Interviewer: The target is Polymerase beta nucleotidyltransferase domain-containing protein, with this sequence: MKSKSTVYESSLELLKDVARDVFKGENVTVILFGSRGRGDYLETSDMDVGILSKGEVDKSKITLFRERIENSNMPYKVDVVDLSQASKEFTQVVLKEGVIIWES

The starting minibinder is: MSEKDRAFLERIRRLLQREVKKALAEAEHSRLRREERARRFLMRLGKVLSREIEKHGVSSEIKERAYAIEEAAFAEFVRLTQ

Folding the sequences together gives this model.
Amino acid sequence: MKSKSTVYESSLELLKDVARDVFKGENVTVILFGSRGRGDYLETSDMDVGILSKGEVDKSKITLFRERIENSNMPYKVDVVDLSQASKEFTQVVLKEGVIIWES
Amino acid sequence: MSEKDRAFLERIRRLLQREVKKALAEAEHSRLRREERARRFLMRLGKVLSREIEKHGVSSEIKERAYAIEEAAFAEFVRLTQ
Repeated sequence: MKSKSTVYESSLELLKDVARDVFKGENVTVILFGSRGRGDYLETSDMDVGILSKGEVDKSKITLFRERIENSNMPYKVDVVDLSQASKEFTQVVLKEGVIIWES
Repeated sequence: MSEKDRAFLERIRRLLQREVKKALAEAEHSRLRREERARRFLMRLGKVLSREIEKHGVSSEIKERAYAIEEAAFAEFVRLTQ
């Protein structure tokens, strides 16, 4: 019997696909953090996603990323954080607990 | 510093203080270890703050002042939940 993709697994693939399309040509790392990054999530938990740039990121790309997800069949609420607008301390926790899901 | 910048920082102080009050109330009944509770609170503050900074588009100087407000709110929570 073949294993089925879960709703969660297909949602991760959607995030990766959107990140690839939107951030092509950028220098960013996309990180899943929060409970889903830690592995202690509930089925109803949000998806917390951080965008870490190695330089300046085009802010319109982050807006586009949010819009693509919002217009998709994503069953989870996705909270997108532009880490260039976050404190160093917050970013360090994201990096410590998070999982890279896409990187350019 | 402009009036707009001053208003922004005052708004940040109010928002983050509200988060501290909520988290203190939650902490009274939390089963989380102290360290994990503090980490989750910092994550909550950071999400609120980064969203506000993104919305308002403030200078680097004002961002650093906002980060200091975040740090102060976090330290207060840690102190009160030891």

Designer: All the structures and binding effects we discuss are computed predictions, not measurements.

Interviewer: The first step changes binder arginine 39 to valine and arginine 51 to tyrosine. Arg39 rests against target Val93, and Arg51 lies near target Arg66. Which way does predicted affinity move?

Designer: Downward, so the starting design remains our baseline. Val39 still touches Val93, but Tyr51 finds no steady partner, and binder Glu36 loses its salt bridge to target Arg38. That loss may outweigh any relief of repulsion between the arginines.

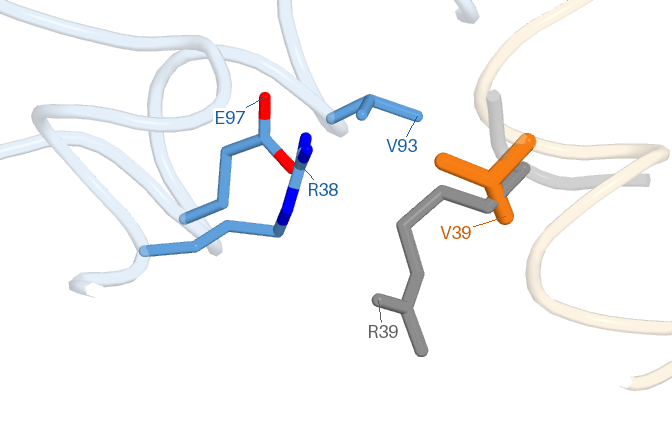
Arginine 39 to valine near target Arg38 and Val93, with the old side chain gray, the new orange and target residues blue. Here and below, any dashes link polar atoms that lie close in one sampled model; only those that persist from model to model count as bonds in the text.

Interviewer: Next come alanine 7 to arginine in helix 1 and glutamate 71 to arginine in helix 3. Neither original residue steadily touches the target. Is predicted binding stronger or weaker?

Designer: Stronger, and both mutations enter the baseline. Arg7 makes no steady contact, while Arg71 meets target Glu89. Placing a positive charge beside that acid plausibly helps, though neither mutation is tested alone.

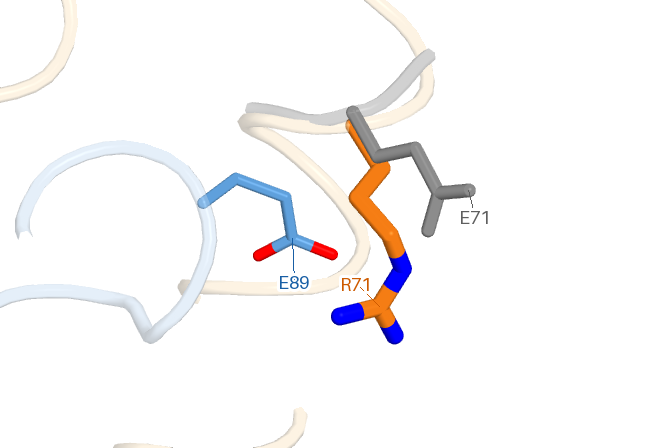
Glutamate 71 to arginine beside target Glu89.

Interviewer: Now methionine 43 to valine and tyrosine 67 to tryptophan. Met43 touches target Phe33, Phe90 and Val93; Tyr67 hydrogen-bonds to the backbone of target Gln85 and Ala86. My colleague expects poorer binding. Do you?

Designer: No, predicted binding is comparable, and the baseline stays. Val43 keeps those hydrophobic partners. Trp67 loses the hydrogen bonds but reaches target Phe90, so added packing may compensate.

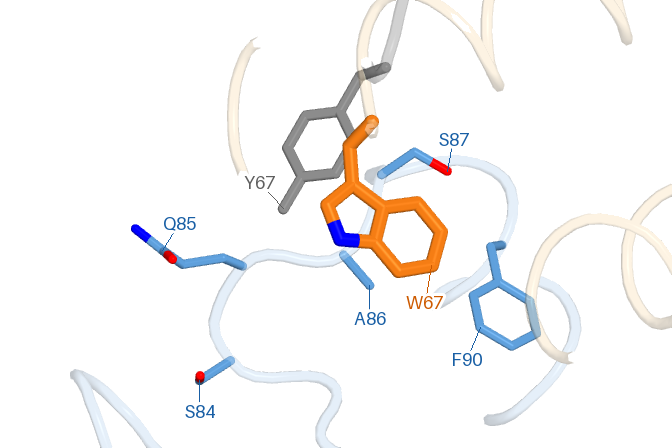
Tyrosine 67 to tryptophan near target Gln85, Ala86 and Phe90.

Interviewer: Take glycine 46 to leucine and lysine 63 to serine. Gly46 grazes target Phe90, and Lys63 hydrogen-bonds to target Gln85. Where does computed affinity go?

Designer: Sharply downward, with no reliable bound arrangement. Leucine may not fit where glycine sits, and serine may be too short to reach Gln85.

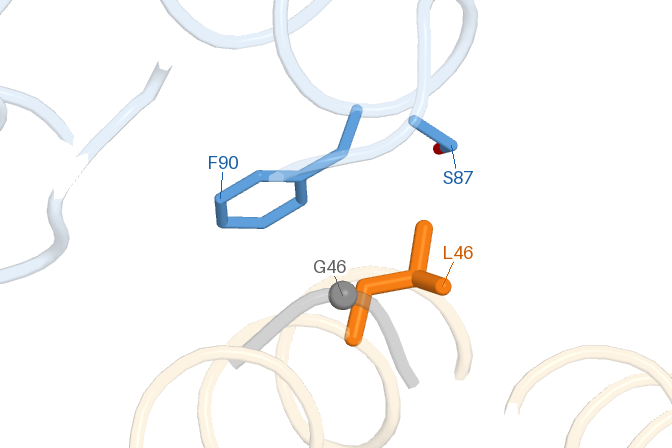
Glycine 46 to leucine near target Ser87 and Phe90.

Interviewer: Glutamate 54 to valine comes with lysine 63 to histidine. Glu54 forms a salt bridge with target Arg66, while Lys63 bonds to target Gln85. Stronger or weaker in the prediction?

Designer: Far weaker, and the binder cannot be placed with confidence. Valine cannot form that bridge, and histidine lacks lysine's reach, so either could be responsible.

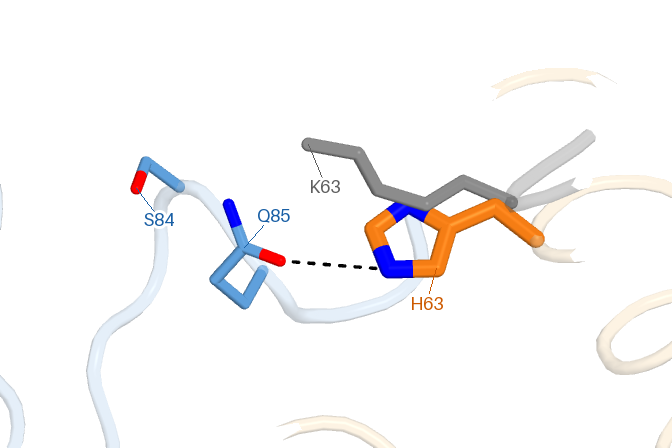
Lysine 63 to histidine near target Ser84 and Gln85.

Interviewer: Consider glutamate 54 to aspartate and glutamate 70 to phenylalanine. Glu54 pairs with target Arg66; Glu70 hydrogen-bonds to target Ser87, near Glu89. Is my colleague right to expect weaker binding?

Designer: Yes, it is predicted to be much weaker. Asp54 retains the bridge, whereas Phe70 merely leans on Ser87. The missing hydrogen bond is a plausible cause, although the shorter acid may contribute.

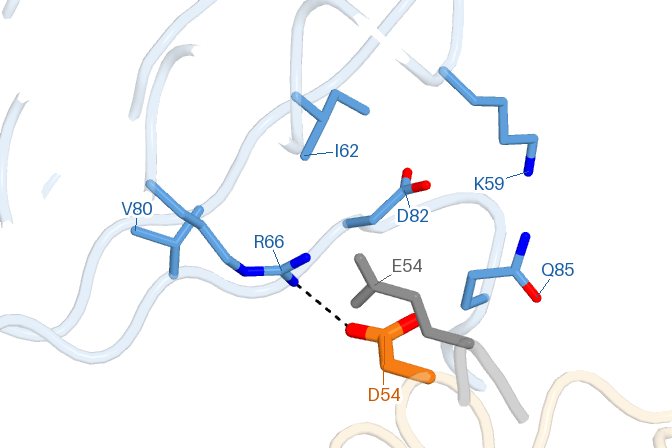
Glutamate 54 to aspartate near target Arg66 and Asp82.

Interviewer: What about leucine 42 to valine and methionine 43 to phenylalanine? Leu42 touches target Glu89, and Met43 sits on the target's hydrophobic patch. Which direction does modelled affinity take?

Designer: Steeply downward. Val42 shifts to target Phe90, while Phe43 keeps the patch and adds target Gly34 and Glu97. These contacts don't explain the drop, though a rigid ring may fit less comfortably than flexible methionine.

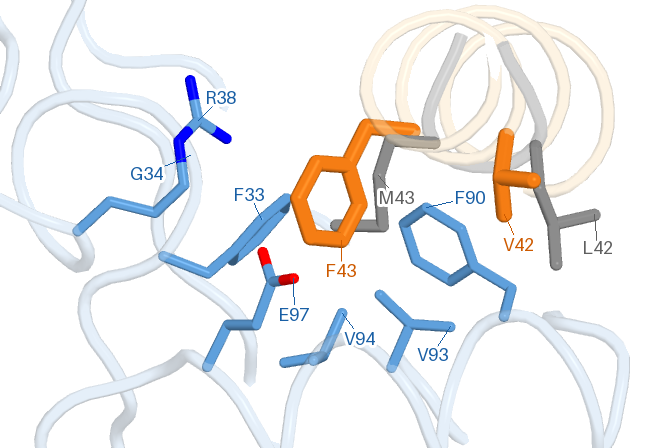
Methionine 43 to phenylalanine and leucine 42 to valine near target Phe33, Phe90 and Val93.

Interviewer: Now lysine 47 to alanine and arginine 71 to alanine. Lys47 forms salt bridges with target Asp48 and Asp79, and Arg71 touches target Glu89. Which word fits predicted binding, stronger or weaker?

Designer: Weaker, by a wide margin, with no dependable model of the complex. Both mutations remove positive charges facing target acids, which probably matters.

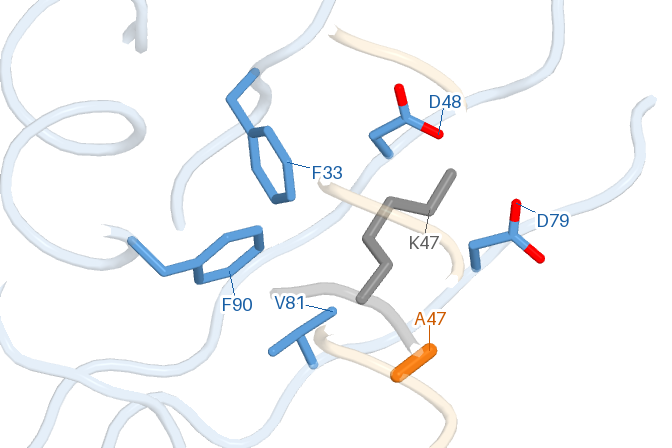
Lysine 47 to alanine near target Asp48 and Asp79.

Interviewer: This step pairs glycine 46 to methionine with serine 50 to asparagine. Gly46 brushes target Phe90; Ser50 lies against target Gln85 and Ala86. My colleague suspects poorer binding. Do the predictions agree?

Designer: Yes, far poorer, and the binder's position becomes uncertain. This stretch of helix 2 may lie too close to the target for larger side chains.

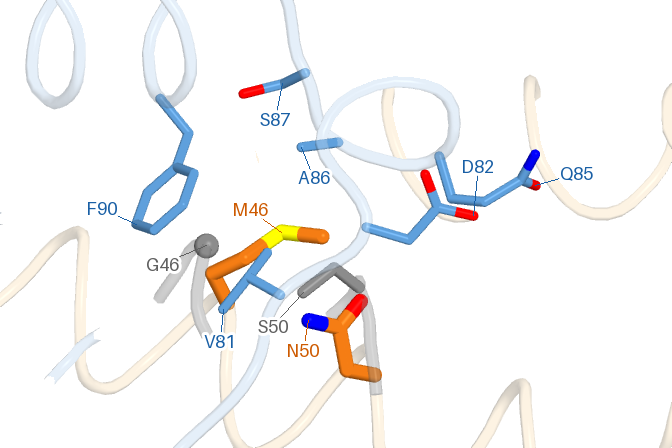
Serine 50 to asparagine and glycine 46 to methionine near target Gln85, Ala86 and Phe90.

Interviewer: Next are methionine 43 to arginine and tyrosine 67 to glutamate. Met43 covers the hydrophobic patch, and Tyr67 lies along the target loop from Gln85 to Ser87. How does predicted affinity move?

Designer: Far downward, without a convincing bound structure. Burying a charge in that patch is probably costly, as is losing the ring against the loop.

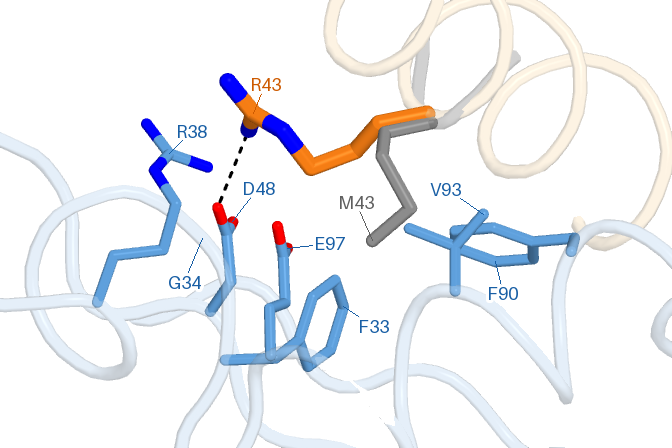
Methionine 43 to arginine near target Phe33, Phe90 and Val93.

Interviewer: Then lysine 22 to glutamate with methionine 43 to valine. Lys22, in helix 1, has no steady target contact; Met43 touches the same patch. Is computed binding stronger or weaker?

Designer: Stronger, so both join the baseline. Val43 keeps target Phe33, Phe90 and Val93, and binder Lys47 trades contact with Phe90 for Phe33. Glu22 has no steady partner but could act through overall charge. Since valine brings no gain alongside Trp67, I cannot credit it alone.

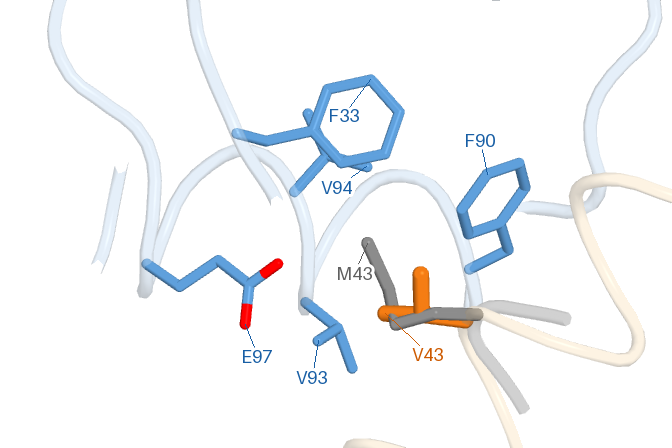
Methionine 43 to valine near target Phe33, Phe90 and Val93.

Interviewer: Take arginine 40 to asparagine and serine 50 to leucine. Arg40 bridges to target Asp40 and touches target Arg38; Ser50 now only skims target Val81, Gln85, Ala86 and Phe90. My colleague expects weaker binding. Your opinion?

Designer: The prediction sides with your colleague. Leu50 settles against those neighbours, but Asn40 loses the bridge and scarcely reaches Arg38, which also loses its bridge to binder Glu36. The lost charge pairs seem to outweigh the added packing.

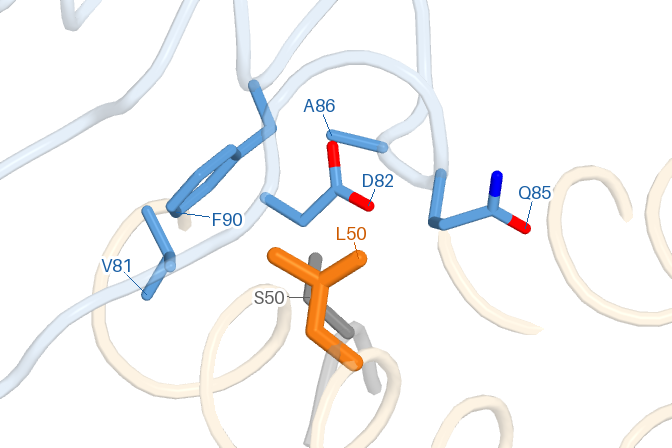
Serine 50 to leucine near target Val81, Gln85, Ala86 and Phe90.

Interviewer: Now valine 43 to aspartate and glutamate 70 to tyrosine. Val43 occupies the hydrophobic patch, and Glu70 bonds to target Ser87. Which way does modelled affinity go?

Designer: Down a long way, with no trustworthy placement. Aspartate would give up water for nonpolar neighbours, a likely penalty, and tyrosine may not preserve the bond to Ser87.

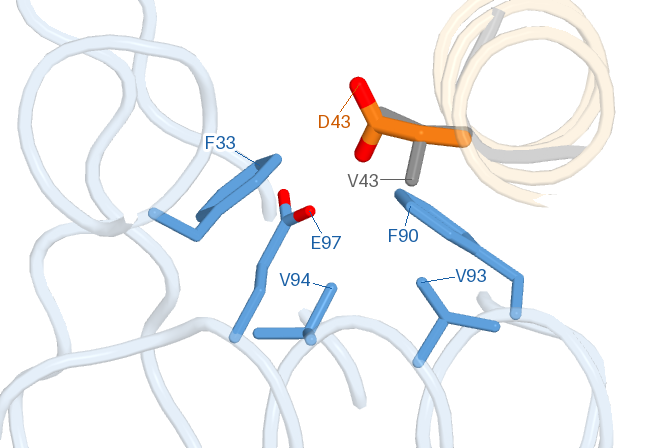
Valine 43 to aspartate, overlaid on the baseline pose, near target Phe33, Phe90 and Val93.

Interviewer: Glycine 46 to valine accompanies glutamate 70 to leucine. Gly46 just reaches target Phe90, and Glu70 has its bond to target Ser87. Stronger or weaker predicted binding?

Designer: Much weaker, and the bound geometry is unresolved. Branched valine may crowd Phe90, while leucine's side chain cannot hydrogen-bond.

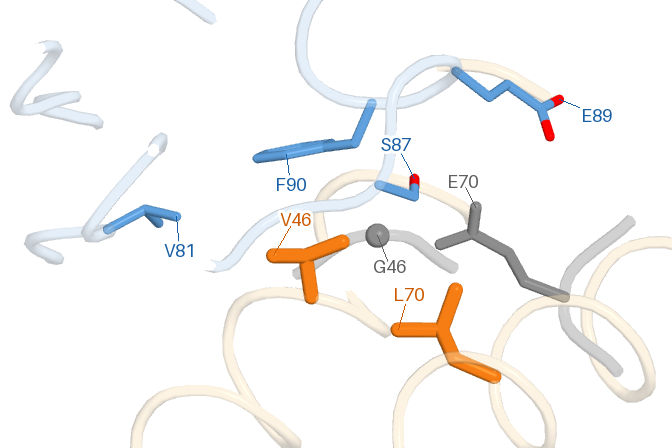
Glutamate 70 to leucine and glycine 46 to valine near target Ser87 and Phe90.

Interviewer: Consider arginine 33 to proline and serine 50 to alanine. Arg33 sits in a loop without steady target contact; Ser50 lightly touches the target around Gln85 and Ala86. Is binding poorer, as my colleague expects?

Designer: No, it is predicted to be about equal, so the baseline stands. Pro33 has no steady partner either, and Ala50 rests on Gln85 and Ala86. This suggests that a small side chain suffices at position 50, even without a hydroxyl.

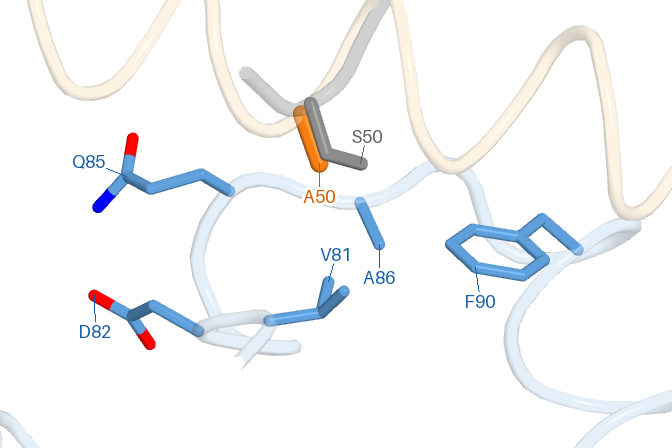
Serine 50 to alanine near target Gln85 and Ala86.

Interviewer: Next, lysine 47 to glycine and tyrosine 67 to histidine. Lys47 engages target Asp48, Asp79 and Phe33; Tyr67 bonds to the target loop's backbone. Where does predicted affinity head?

Designer: Sharply downward, with no credible docking arrangement. Glycine removes the charge and may loosen the helix, while histidine may fall short of the backbone that tyrosine reaches.

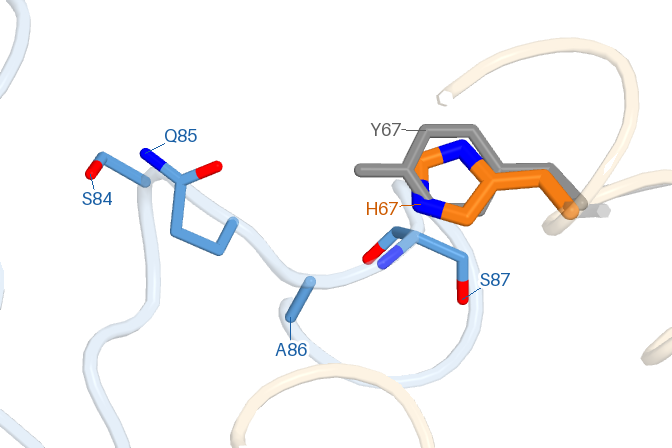
Tyrosine 67 to histidine near target Gln85, Ala86 and Ser87.

Interviewer: What of glutamate 36 to aspartate and leucine 42 to isoleucine? Glu36 pairs with target Arg38, and Leu42 touches target Glu89 and Phe90. Is modelled binding stronger or weaker?

Designer: Neither, so the baseline is unchanged. Asp36 loses its bridge, as does binder Arg71 with Glu89. Ile42 touches target Glu89 and Val93, and binder Ser50 gains a hydrogen bond to target Gln85's backbone, perhaps offsetting the losses.

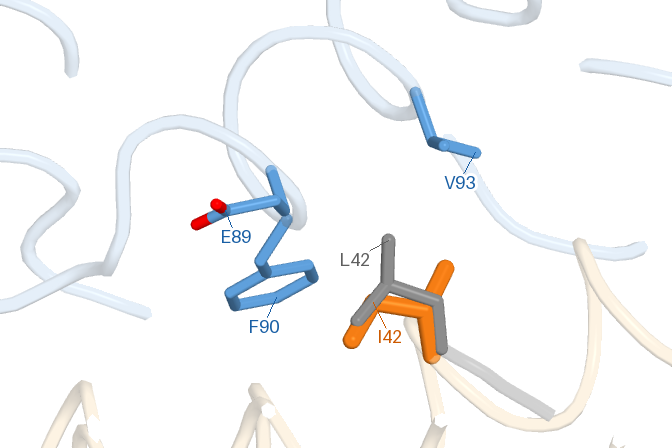
Leucine 42 to isoleucine near target Glu89, Phe90 and Val93.

Interviewer: Which design comes out best overall?

Designer: The one carrying alanine 7 to arginine, lysine 22 to glutamate, methionine 43 to valine and glutamate 71 to arginine. It is predicted to bind far better than the start, and its sequence is: MSEKDRRFLERIRRLLQREVKEALAEAEHSRLRREERARRFLVRLGKVLSREIEKHGVSSEIKERAYAIERAAFAEFVRLTQ

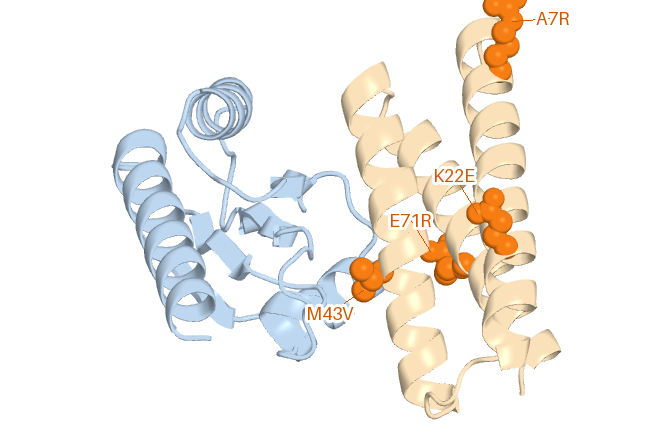
The final complex, with the target pale blue, the binder pale orange and the mutated side chains as orange spheres.

Interviewer: So what does this target want from a binder?

Designer: The predictions favor a hydrophobic centre surrounded by matched polar groups, though paired mutations leave individual roles inferred. On binder helix 2, that means valine or methionine at 43 against target Phe33, Phe90 and Val93, leucine or isoleucine at 42, glycine at 46 and a small residue at 50. Around them, binder Lys47 pairs with target Asp48 and Asp79, binder Arg40 with target Asp40, and binder Glu54 with target Arg66.

On helix 3, they favor Lys63, Tyr67 and Glu70 hydrogen-bonding to the target loop from Gln85 to Ser87, with Arg71 facing target Glu89. They argue against charge or an aromatic ring at 43, bulk at 46, removing the charge at 47, and trading Glu70's hydrogen bond for hydrophobic contact.